Student: The target is a helix-turn-helix domain-containing protein from Streptomycetaceae: MTFQPEQLIRSAADLAMSLRDLRKRAGLSQIRLAQRCAMSQTKLSNIETGRVSPNLVDVELILRALEASPDVTALKS

The starting nanobody is: QVQLVESGGGLVQPGGSLRLSCAASGISLYILAAGWYRQAPGKQRELVARSALRRLKEYADSVKGRFTISRDNDKSTVYLQMNSLKPEDTAVYYCNIYFVNLDTLGTIDSWGQGTQVTVSS

How does it sit?

Tutor: Its CDR3 runs along the target's N-terminal stretch, with Thr107 and Asp109 making backbone hydrogen bonds to target Arg10 and Leu8. Binder Leu32 and Leu53 cover a hydrophobic patch around target Leu22, while Leu102 and Leu105 meet target Leu56. Numbering is sequential along each chain. All structures and binding effects here are computed, not measured. Each design is compared with the template, the best one so far.

Student: What happens with alanine 52 to asparagine, glycine 106 to aspartate and threonine 107 to asparagine?

Tutor: Predicted affinity falls, and no reliable pose emerges. Thr107 rests against target Leu15 in the template, so the more polar asparagine may suit that spot less, though the swaps cannot be separated.

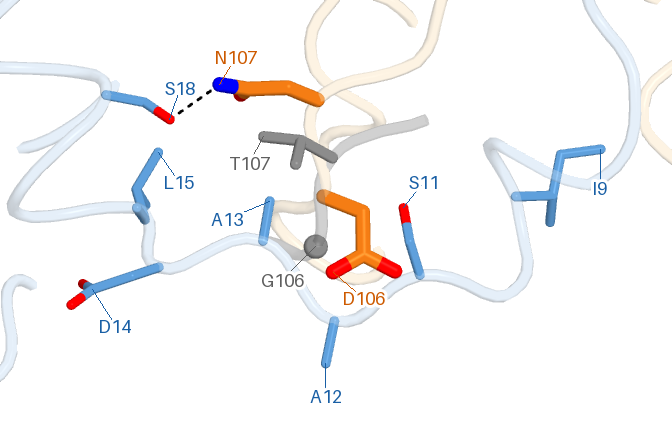
Threonine 107 to asparagine and glycine 106 to aspartate near target Ile9, Ser11 and Leu15, with old side chains gray, new ones orange and target residues blue. Each close-up shows one of several predicted models, with close polar atoms joined by dashes; the text goes by what most predictions agree on, which may be fewer bonds.

Student: And glycine 106 to leucine alone?

Tutor: Predicted affinity rises. Glycine only grazes target Arg10, whereas leucine lies against target Ile9 and Ser11, probably burying surface that glycine leaves open. Binder Arg55 also gains a hydrogen bond to the backbone of target Leu66. This becomes the template.

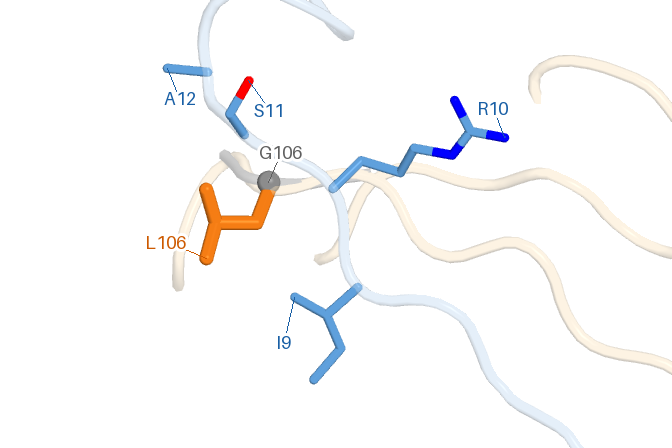
Glycine 106 to leucine beside target Ile9, Arg10 and Ser11.

Student: What about leucine 56 to tyrosine?

Tutor: Predicted affinity falls sharply. The binder's leucine leans on target Arg25; with tyrosine, the complex has no dependable pose, and the contacts don't reveal why.

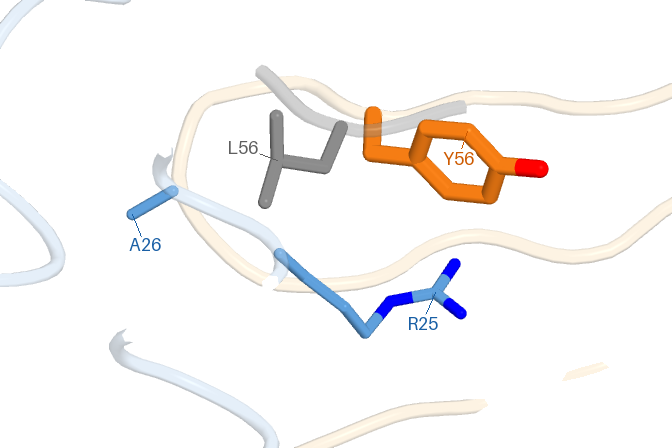
Leucine 56 to tyrosine beside target Arg25 and Ala26.

Student: Suppose leucine 56 to tyrosine comes with alanine 33 to arginine and isoleucine 108 to valine.

Tutor: Here predicted affinity falls. Neither Tyr56 nor Arg33 finds a lasting contact, while valine keeps isoleucine's touch on target Gln7. Binder Arg54 and Arg55 lose hydrogen bonds involving target Leu66, Glu67 and Ala68, suggesting a loosened CDR2.

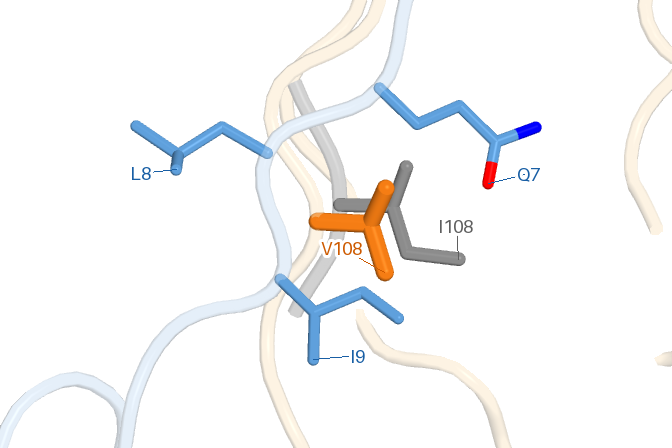
Isoleucine 108 to valine near target Gln7, Leu8 and Ile9.

Student: How about tyrosine 98 to tryptophan, valine 100 to leucine, aspartate 109 to tyrosine and serine 110 to tryptophan?

Tutor: There is a large fall in predicted affinity, with no trustworthy pose. The original residues meet target Ser18, Leu15, Leu8 and Gln7, respectively. Every replacement is bigger, so together they may crowd CDR3.

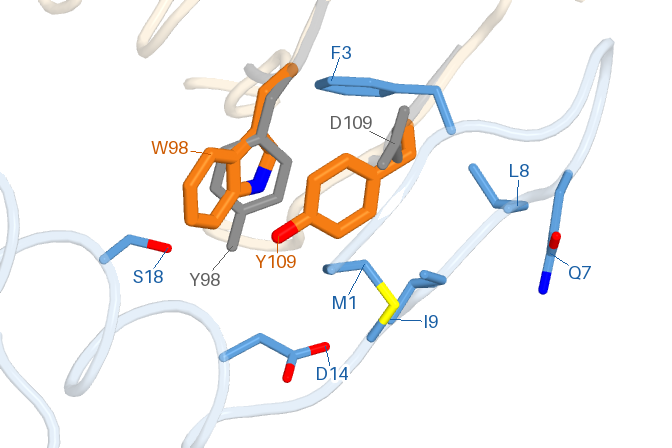
Aspartate 109 to tyrosine and tyrosine 98 to tryptophan near target Gln7, Leu8 and Ser18.

Student: And leucine 53 to phenylalanine, tyrosine 98 to arginine and serine 110 to tyrosine?

Tutor: Predicted affinity falls steeply, and the placement is uncertain. Leu53 nestles among target Leu22, Leu66 and Glu67, where a rigid ring might fit poorly. Changing the contacts with target Ser18 and Gln7 could matter as much.

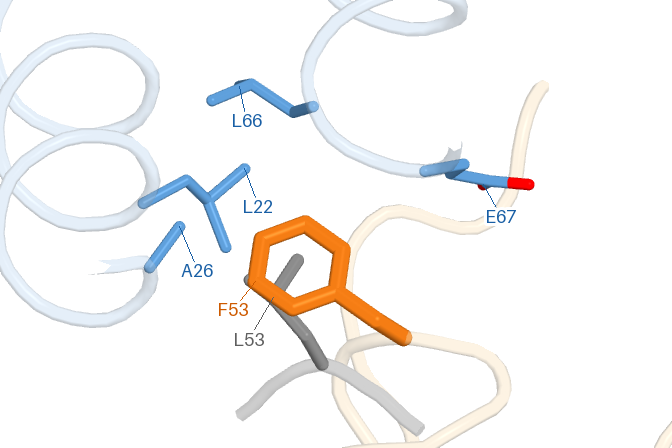
Leucine 53 to phenylalanine among target Leu22, Leu66 and Glu67.

Student: What of alanine 33 to glutamate, alanine 52 to serine, arginine 55 to asparagine and aspartate 109 to asparagine?

Tutor: Together they make predicted affinity fall. Glu33 gains a salt bridge with target Arg25, Ser52 remains marginal, and Asn109 keeps the backbone bond to target Leu8. Asn55 loses arginine's contacts with target Leu66, Ala68 and Pro70, which may cost something in this setting.

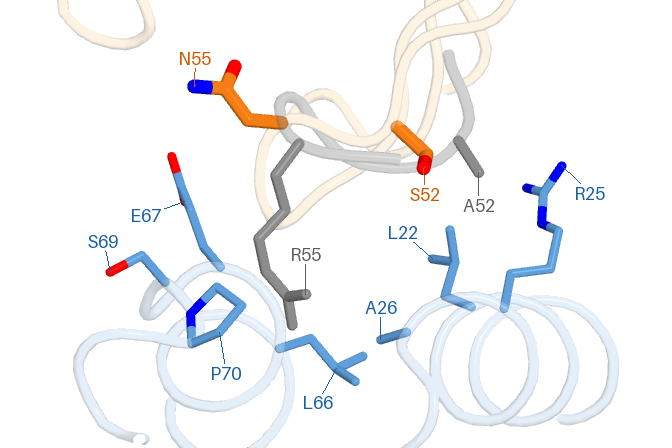
Arginine 55 to asparagine and alanine 52 to serine near target Arg25, Leu66 and Pro70.

Student: Take leucine 32, leucine 106 and isoleucine 108 each to tryptophan, with aspartate 109 to arginine.

Tutor: Predicted affinity falls a long way, leaving no clear pose. Leu32 sits against target Leu22 and Leu63, Leu106 against target Ile9, and Ile108 against target Gln7. Tryptophans may overfill these places, and Arg109 could repel target Arg10.

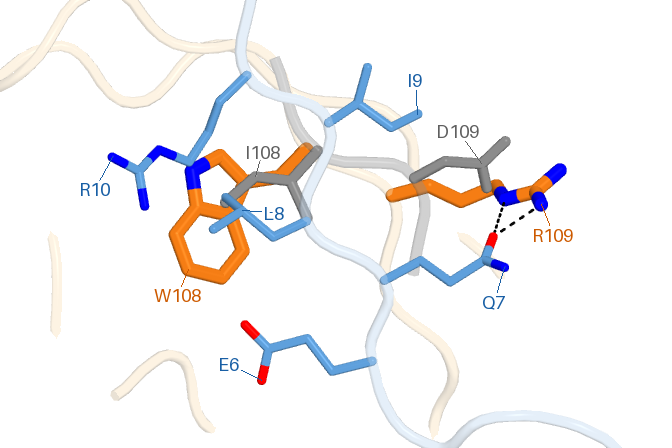
Aspartate 109 to arginine and isoleucine 108 to tryptophan along target Glu6 through Arg10.

Student: What about alanine 33 to arginine, arginine 54 to glycine, tyrosine 98 to aspartate and isoleucine 108 to valine?

Tutor: With these, predicted affinity rises. Where alanine makes no contact, Arg33 forms a salt bridge with target Asp21, hydrogen-bonds to target Ser18 and touches target Leu22. Asp98 gives up tyrosine's bond to that serine, perhaps making room, since Arg33 finds no partner in the earlier design retaining Tyr98. Gly54 trades arginine's bonds to target Glu67 for a backbone bond to target Leu66, and Val108 makes only light contact. No swap earns sole credit, and all four enter the template.

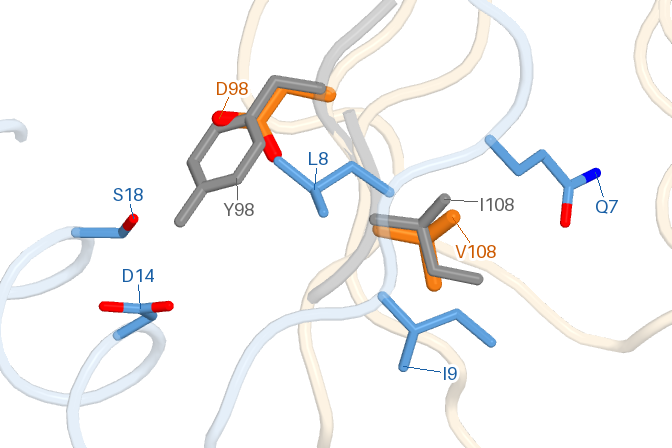
Isoleucine 108 to valine and tyrosine 98 to aspartate near target Leu8, Ile9 and Ser18.

Student: And glutamate 58 to aspartate?

Tutor: Predicted affinity holds about level. Neither acid engages the target consistently, so the template stays.

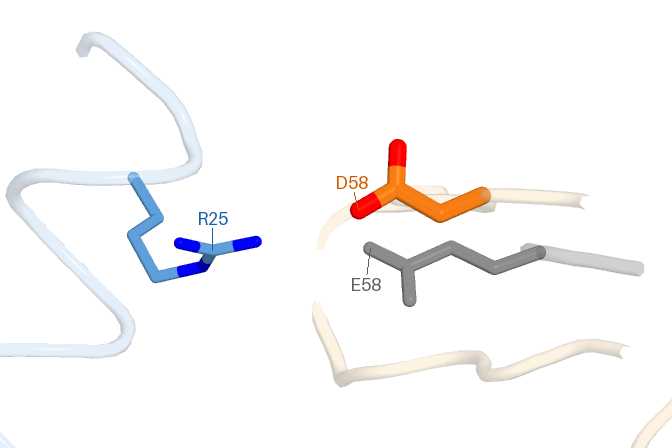
Glutamate 58 to aspartate, with target Arg25.

Student: How do leucine 32 to tyrosine, leucine 102 to asparagine, leucine 105 to tyrosine and aspartate 109 to glycine fare?

Tutor: They bring a steep fall in predicted affinity and no convincing pose. The leucines cover target Leu22, Leu63, Leu56 and Val59, greasy surfaces that probably suit polar groups poorly. Glycine also cannot make Asp109's salt bridge with target Arg10.

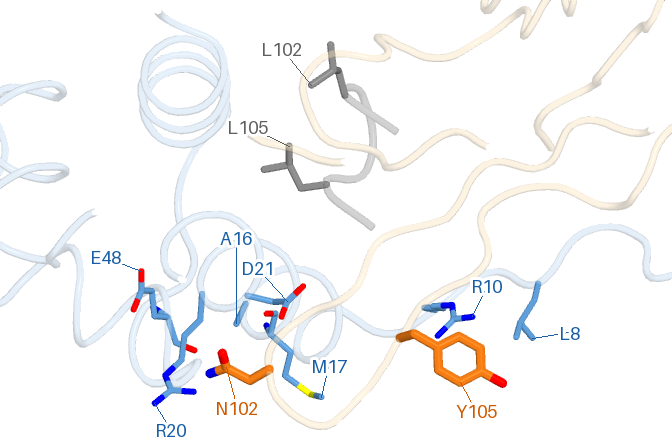
Leucine 105 to tyrosine and leucine 102 to asparagine, overlaid on the template's pose, with target Leu8, Arg10 and Met17.

Student: What about leucine 32 to alanine, valine 100 to tyrosine and leucine 105 to valine?

Tutor: Predicted affinity falls heavily, without a settled pose. Shortening the leucines may leave gaps over target Leu22, Leu63 and Val59, while tyrosine may be too large for valine's place against target Leu15.

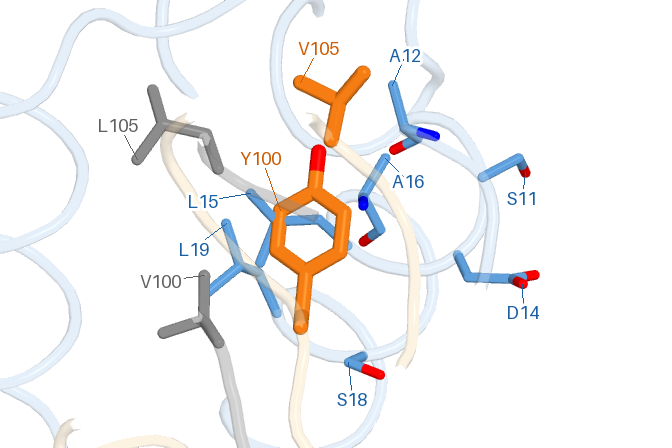
Valine 100 to tyrosine and leucine 105 to valine, overlaid on the template's pose, near target Ala12, Leu15 and Ser18.

Student: And alanine 34 to serine, arginine 55 to glycine and leucine 56 to tyrosine?

Tutor: This time predicted affinity rises, and all three join the template. Tyr56 takes over leucine's contact with target Arg25. Gly55 drops arginine's bond to target Ser69 and only brushes target Pro70; position 34 still has no partner. Binder Trp111 gains a backbone bond to target Glu6. The adjacent glycines may let CDR2 accommodate tyrosine, which would explain its poorer showing without them.

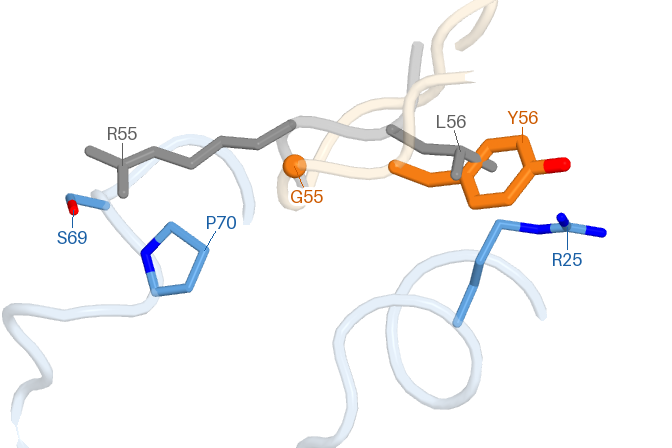
Arginine 55 to glycine and leucine 56 to tyrosine near target Arg25, Ser69 and Pro70.

Student: What about serine 28 to proline, tyrosine 30 to isoleucine and aspartate 103 to arginine?

Tutor: Predicted affinity barely moves, so the template stands. Positions 28 and 103 stay clear of the target. Ile30 still touches target Leu63 but loses tyrosine's contact with target Arg64 and hydrogen bond to target Glu67, suggesting those are dispensable.

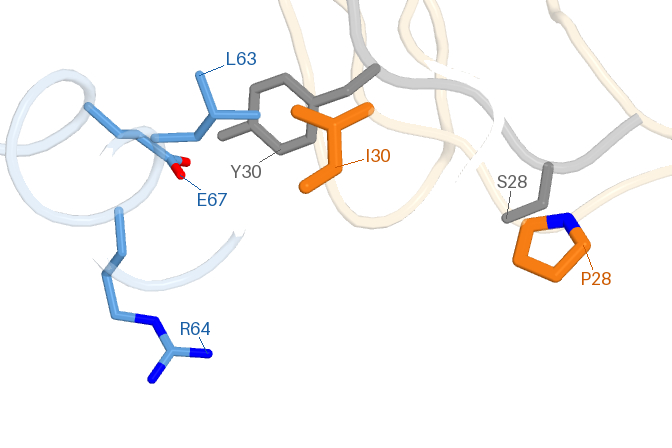
Tyrosine 30 to isoleucine and serine 28 to proline, with target Leu63, Arg64 and Glu67.

Student: And lysine 57 to threonine?

Tutor: Predicted affinity is essentially unchanged. Neither residue has a steady target partner, and the template keeps lysine.

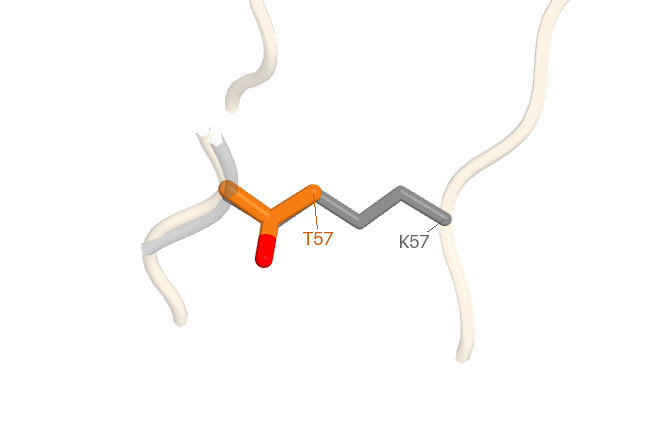
Lysine 57 to threonine, with no target residue close enough to draw.

Student: What of aspartate 98 to tyrosine, leucine 102 and leucine 105 each to tryptophan, and valine 108 to phenylalanine?

Tutor: The fall in predicted affinity is large, and no credible pose appears. Rings may crowd target Leu56 and Val59, where the leucines sit, or target Ile9 beside Val108. Restoring Tyr98 might also obstruct binder Arg33.

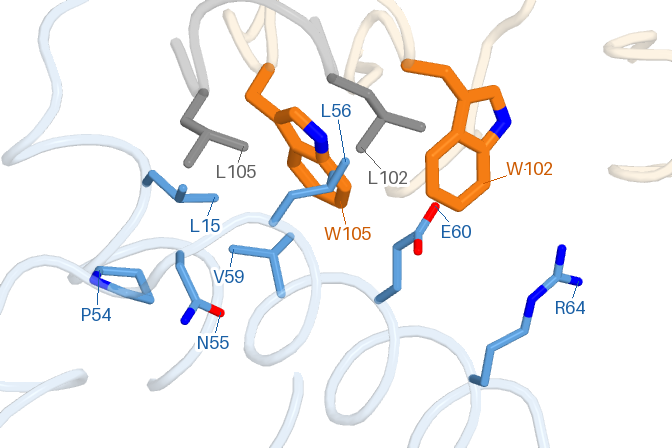
Leucine 105 and leucine 102 each to tryptophan, overlaid on the template's pose, near target Asn55, Leu56 and Val59.

Student: Which design is best overall?

Tutor: The one carrying Arg33, Ser34, Gly54, Gly55, Tyr56, Asp98, Leu106 and Val108. Its predicted affinity is far above the start's, with moderate confidence in the interface: QVQLVESGGGLVQPGGSLRLSCAASGISLYILRSGWYRQAPGKQRELVARSALGGYKEYADSVKGRFTISRDNDKSTVYLQMNSLKPEDTAVYYCNIDFVNLDTLLTVDSWGQGTQVTVSS

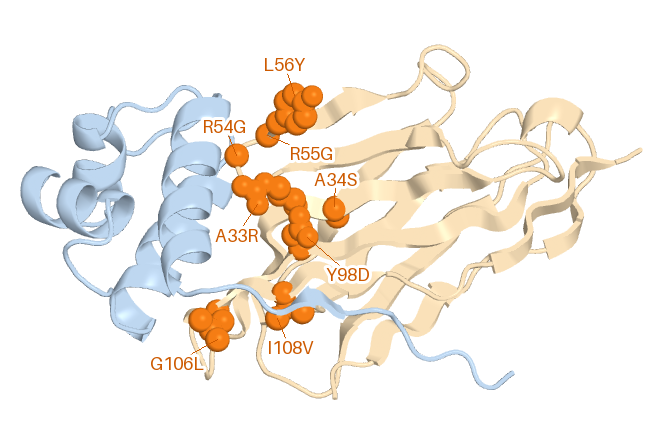
The final complex, with the target pale blue, the binder pale orange and side chains differing from the start as orange spheres.

Student: So what does this target want?

Tutor: The predictions favor medium-sized aliphatic side chains: Leu32 and Leu53 over target Leu22 and Leu63, Val100 on target Leu15, and Leu102 and Leu105 on target Leu56. Leu106 against target Ile9 is the only gain traced to a single swap. They also favor backbone pairing from binder positions 107, 109 and 111 to target Arg10, Leu8 and Glu6.

Other preferences seem conditional: Arg33 reaches target Asp21 alongside a small residue at 98, and Tyr56 meets target Arg25 alongside glycines at 54 and 55. The predictions discourage loading CDR3 with bulky rings, or shrinking the contacting leucines or making them polar, though that evidence comes from combined swaps.